The target is a DUF3253 domain-containing protein from Pseudomonadota.

Target sequence: MSDAKLSRVVEAIEAYFARHPDAADSAEGIASWWLAGAGIEARADEVRNALAILAERGTVVARRMPDGRLIYVRGPRRRDMH

Starting nanobody (VHH), numbered sequentially along the chain: EVQLVESGGGVVQPGGSLRLSCAASGFTLLNFEMSWVRQAPGKGPEWVSSIEPFFGDTYYADSVKGRFTISRDNSKNTLYLQMNSLRPEDTALYYCARENVARAGDYIKSSQGTLVTVSS

All structures and binding outcomes here are computed predictions, and none comes from an experiment.

What happens with arginine in place of the binder's Phe54 and leucine in place of its Val101? Phe54 rests on target Val61, Pro76 and Met81. Val101 sits among target Ala52, Ala55, Ala62 and Tyr72, with a backbone hydrogen bond to Tyr72.

Prediction: The pair is predicted to weaken binding, so the starting design remains the incumbent, the best so far. The candidate has no reliable pose. Charge on a nonpolar patch, crowding by leucine, or both could be responsible.

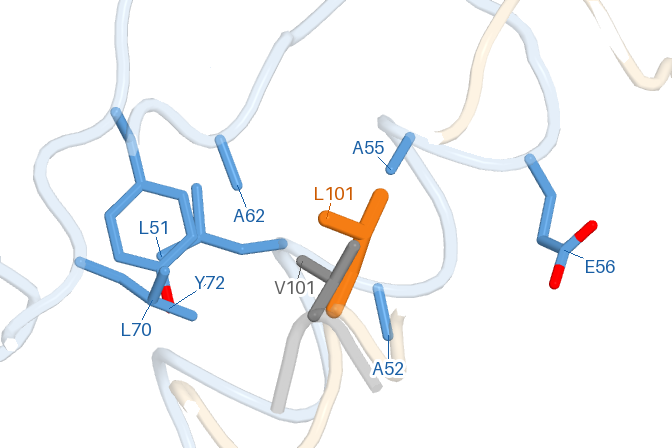
Leucine in place of Val101, overlaid on the earlier pose near target Ala52, Ala55 and Tyr72, with the old side chain gray, the new one orange and target residues blue. In every panel, a dashed line is a polar contact in that particular model; some don't hold up in repeat predictions, and the text doesn't count them.

The binder's Ala102 lies against target Arg48. How does asparagine in place of Ala102 fare?

Prediction: The modelled interaction gets weaker, and the mutation is dropped. The new contacts are uncertain, but a larger, polar side chain may fit poorly where a methyl group met the arginine.

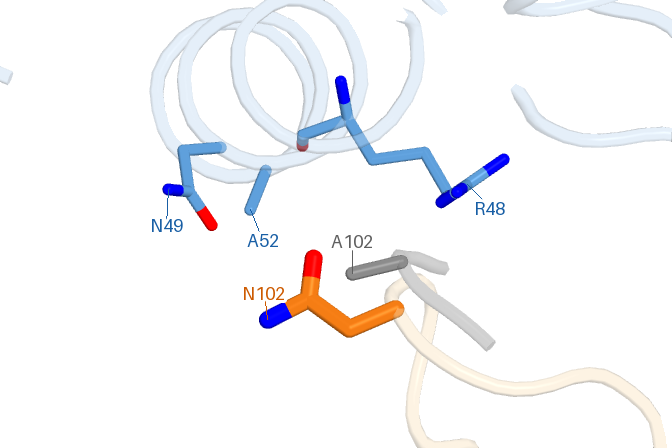
Asparagine in place of Ala102, beside target Arg48, Asn49 and Ala52.

What does leucine in place of Phe54 do, given the ring's contacts with target Val61, Pro76 and Met81?

Prediction: It is predicted to be harmless but no improvement, so the incumbent stands. Leucine cannot be placed with confidence, though its nonpolar character may be enough in this background.

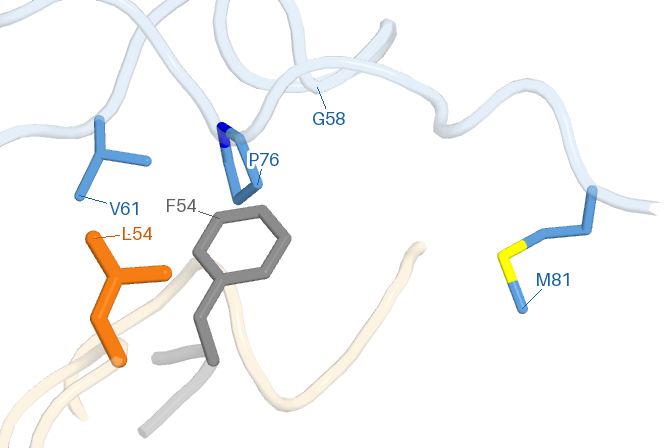
Leucine in place of Phe54, with target Val61, Pro76 and Met81.

The binder's Glu33 forms a salt bridge with target Arg64, while its Val101 nestles against the target's alanines and Tyr72. What follows from aspartate in place of Glu33 with tyrosine in place of Val101?

Prediction: This candidate is expected to be a weaker binder and is set aside. Its pose is unresolved. Aspartate keeps the charge but may fall short of Arg64, and tyrosine may be too bulky; the two effects cannot be separated.

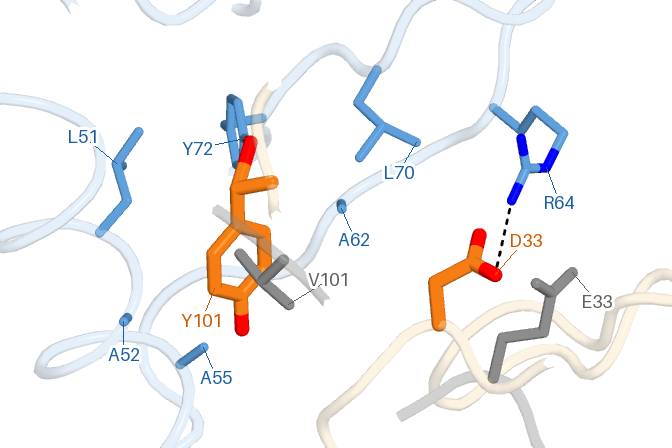
Tyrosine in place of Val101 and aspartate in place of Glu33, near target Ala55, Arg64 and Tyr72.

How does methionine in place of Glu33, the partner of target Arg64, affect binding?

Prediction: The mutation is predicted to be harmful, and glutamate stays. No dependable pose emerges, but methionine offers similar length without the charge, which suggests that the salt bridge matters.

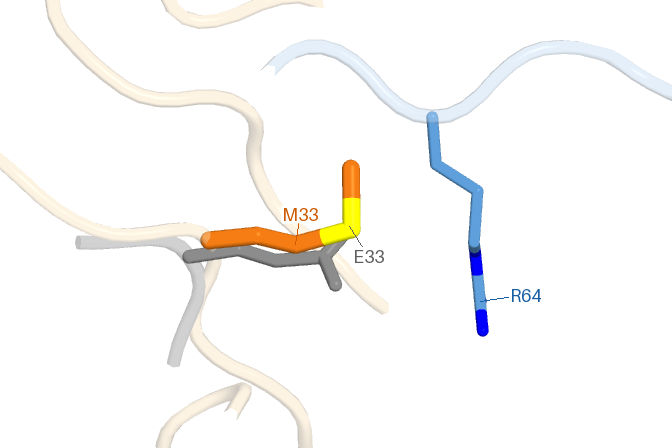
Methionine in place of Glu33, next to target Arg64.

The binder's Asn31 only grazes target Ala55, Glu56, Arg57 and Gly58, and its Tyr107 just reaches target Arg64. What comes of tyrosine in place of Asn31 together with tryptophan in place of Tyr107?

Prediction: The modelled interaction gets much stronger, and this candidate becomes the incumbent. Tyr31 lies against target Arg57 and Gly58, while Trp107 still only brushes Arg64. Elsewhere, binder Glu99 gains contact with target Leu70, and binder Val101 with target Leu51. The Tyr31 ring plausibly covers surface that glycine leaves exposed, but neither mutation is tested alone, so the credit belongs to the pair.

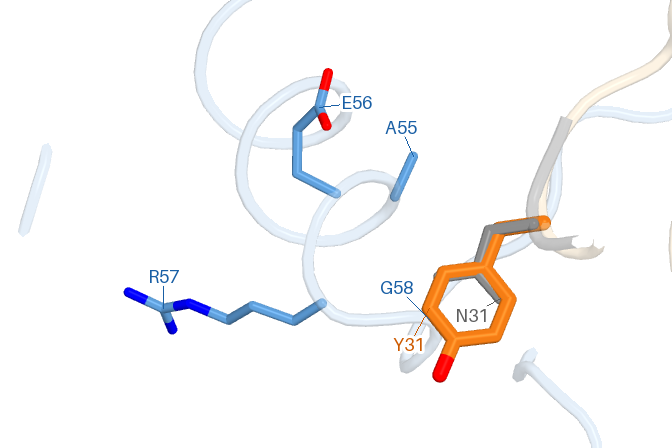
Tyrosine in place of Asn31, alongside target Ala55, Glu56, Arg57 and Gly58.

The binder's Phe55 makes no consistent contact with the target. What is the effect of valine in place of Phe55?

Prediction: Valine is predicted to strengthen binding and is carried forward. It has no lasting target contact either, so contacts do not explain the gain. An effect on the loop carrying Phe54 is one possibility.

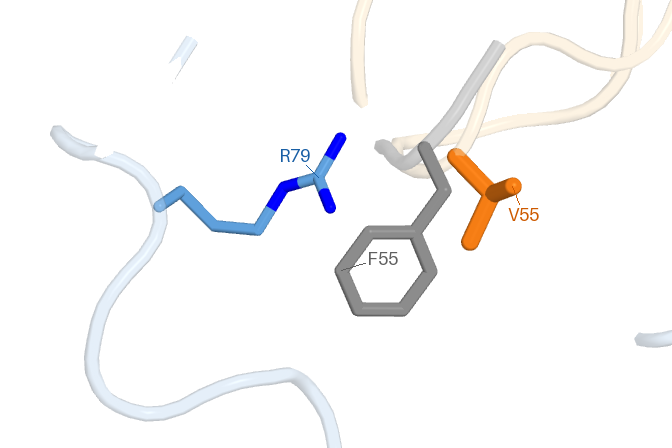
Valine in place of Phe55, shown with target Arg79.

The binder's Phe32 leans on target Ala55 and Glu56, and its Val101 now meets target Leu51 as well as the alanines and Tyr72. What about asparagine in place of Phe32 plus phenylalanine in place of Val101?

Prediction: The combination is predicted to be very harmful and is not kept. No pose can be trusted. Asparagine may give up packing against the target helix, while phenylalanine may overfill the space that valine occupies.

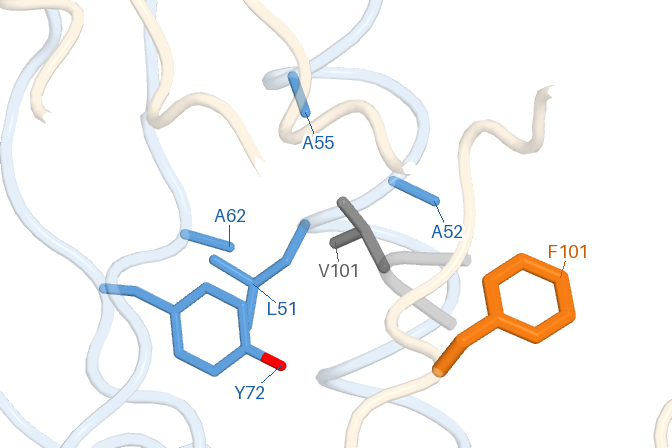
Phenylalanine in place of Val101, overlaid on the earlier pose among target Leu51, Ala52, Ala55, Ala62 and Tyr72.

In the incumbent, Phe54 touches target Val61 and Pro76. How does leucine in place of Phe54 fare in this background?

Prediction: This time it is predicted to weaken binding, and phenylalanine stays. Leucine touches the same residues, but binder Tyr31 trades its contact with target Arg57 for one with Pro76. The smaller side chain may let the interface shift, so a mutation tolerated in one design can be costly in another.

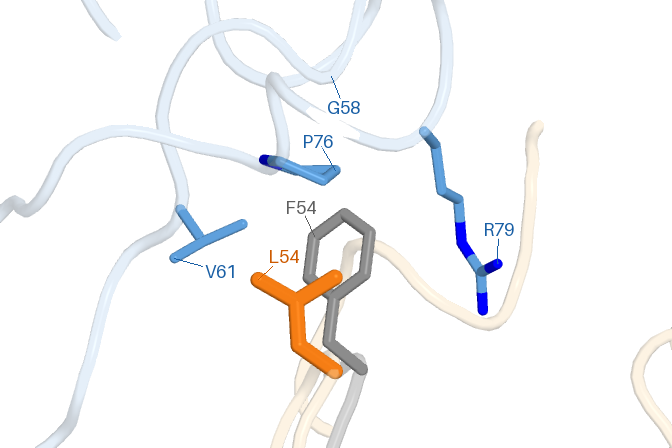
Leucine in place of Phe54, with target Gly58, Val61, Pro76 and Arg79.

The binder's Glu52 has no steady partner on the target. What does aspartate in place of Glu52 do?

Prediction: The candidate is expected to be a far weaker binder and is discarded. Its placement is uncertain, and contacts offer no explanation. With the charge unchanged, glutamate's extra length may matter within the nanobody itself.

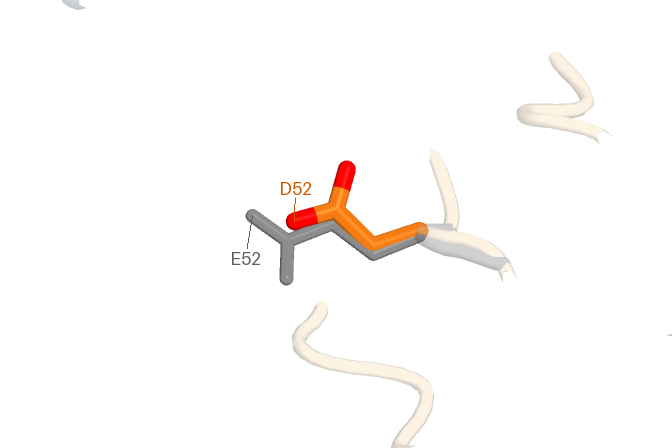
Aspartate in place of Glu52, overlaid on the earlier pose, with no target residue close enough to draw.

What results from tyrosine in place of Gly26, a binder residue in marginal contact with target Glu56?

Prediction: The modelled interaction gets much weaker, so glycine remains. There is no convincing pose, and so faint a contact hardly accounts for the loss. Glycine may permit a backbone shape that tyrosine resists.

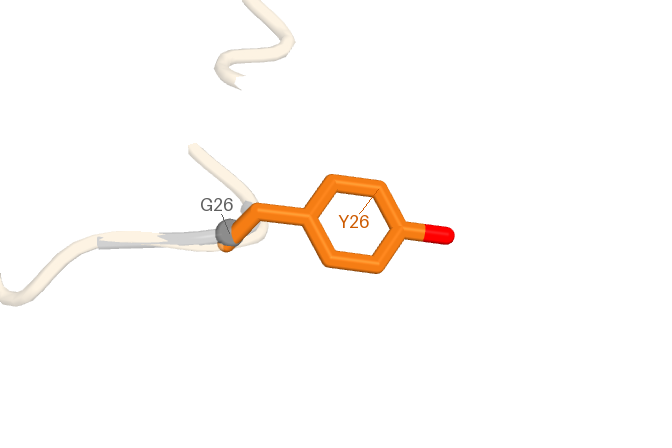
Tyrosine in place of Gly26, overlaid on the earlier pose, with no target residue within drawing range.

How does glutamate in place of Phe54 work out, where the ring meets target Val61 and Pro76?

Prediction: It is predicted to weaken binding greatly, leaving the incumbent unchanged. The new contacts are unknown, but burying a carboxylate against nonpolar side chains would probably cost hydration and return little packing.

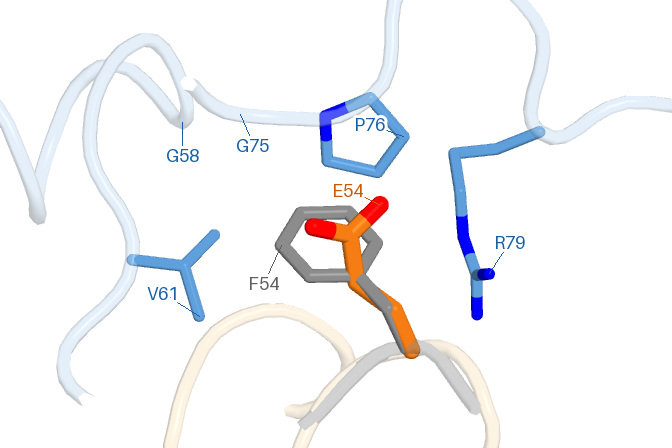
Glutamate in place of Phe54, overlaid on the earlier pose near target Val61, Pro76 and Arg79.

The binder's Phe32 contacts target Ala55 and Glu56, and its Glu33 pairs with target Arg64. What happens with tryptophan in place of Phe32 and leucine in place of Glu33?

Prediction: Together they are predicted to be highly harmful, and neither is kept. The candidate finds no clear pose. Leucine cannot form the salt bridge, echoing the methionine result, and the larger ring may add crowding.

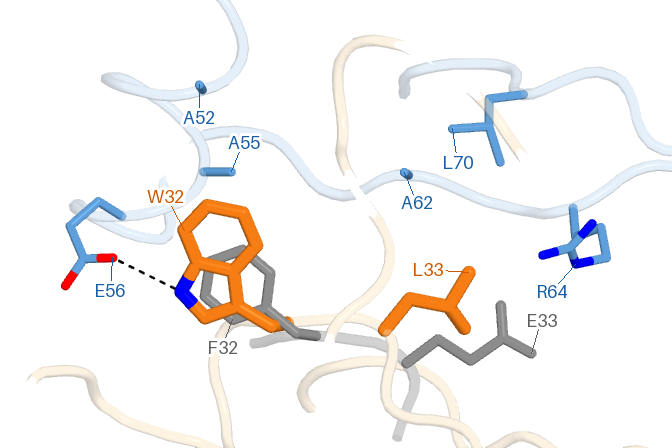
Tryptophan in place of Phe32 and leucine in place of Glu33, near target Ala55, Glu56 and Arg64.

The binder's Val55 lacks a regular target contact, while its Ala104 touches target Leu70. What follows from glycine in place of Val55 and phenylalanine in place of Ala104?

Prediction: This candidate is expected to be a much weaker binder, and the incumbent holds. Without a reliable pose the cause stays open: glycine could loosen its loop, or phenylalanine could collide with the target near Leu70.

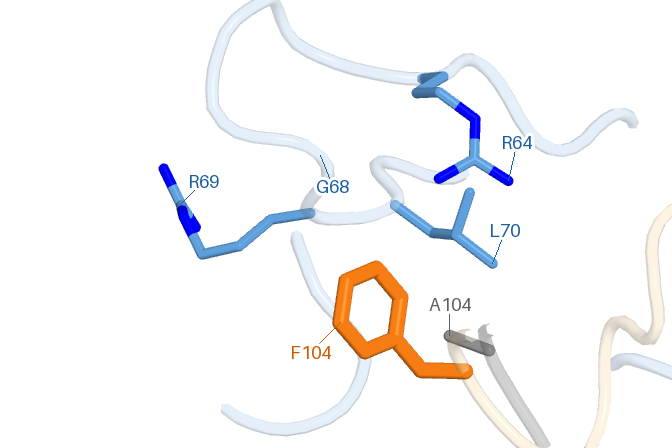
Phenylalanine in place of Ala104, beside target Arg64, Gly68, Arg69 and Leu70.

What is the effect of histidine in place of Val55, a binder position with no persistent target contact?

Prediction: The modelled interaction gets far weaker, and valine is retained. The pose is undetermined, and contacts again give no answer. Since valine outperforms both phenylalanine and histidine, a compact, branched side chain may suit this loop.

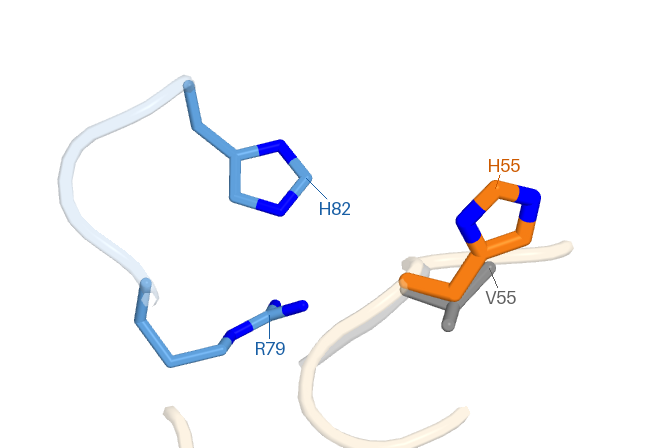
Histidine in place of Val55, overlaid on the earlier pose near target Arg79 and His82.

The binder's Ala104 sits against target Leu70. How does proline in place of Ala104 fare?

Prediction: Proline is predicted to strengthen binding greatly and joins the incumbent. It keeps the Leu70 contact and also reaches target Arg48, although binder Val101 loses its backbone hydrogen bond to target Tyr72. Added packing and a stiffer loop may outweigh that loss.

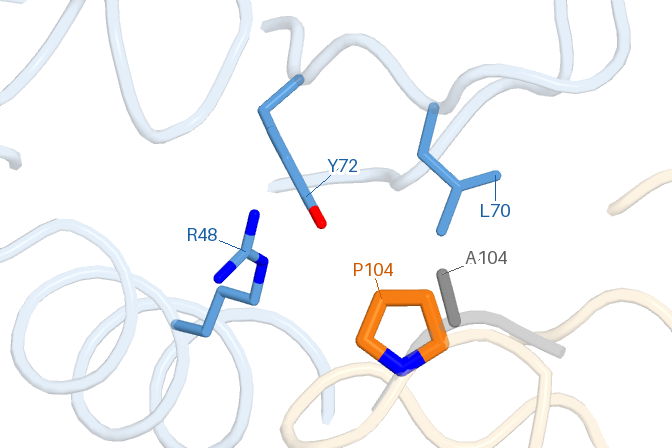
Proline in place of Ala104, with target Arg48, Leu70 and Tyr72.

The best design overall carries tyrosine in place of Asn31, valine in place of Phe55, proline in place of Ala104 and tryptophan in place of Tyr107. It is expected to be a far stronger binder than the start, and its interface is modelled with confidence.

Final sequence: EVQLVESGGGVVQPGGSLRLSCAASGFTLLYFEMSWVRQAPGKGPEWVSSIEPFVGDTYYADSVKGRFTISRDNSKNTLYLQMNSLRPEDTALYYCARENVARPGDWIKSSQGTLVTVSS

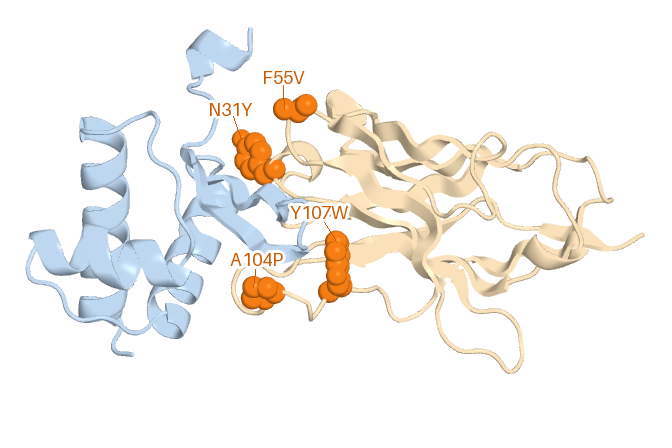
The whole final complex, with the target pale blue, the binder pale orange and side chains that differ from the start as orange spheres.

Against this target, the predictions favor close nonpolar packing supported by salt bridges. Aromatic binder residues cover much of the site: Tyr31 on target Glu56, Arg57 and Gly58, Phe32 on target Ala55 and Glu56, and Phe54 on target Val61, Pro76 and Met81, with binder Pro53 also meeting Val61. Compact side chains fit the rest, with Val101 against target Leu51, Ala52, Ala55 and Tyr72, and Pro104 against target Arg48 and Leu70. The binder's Glu33 and Glu99 pair with target Arg64, and its Arg98 with target Glu56.

The predictions also favor keeping binder Gly26, Glu52 and Val55, despite their scant contact with the target. They disfavor a charge at binder position 54, loss of the charge at 33 and asparagine at 102. Larger side chains at 101, replacements for Phe32 and phenylalanine at 104 also look best avoided, though that evidence comes only from paired mutations.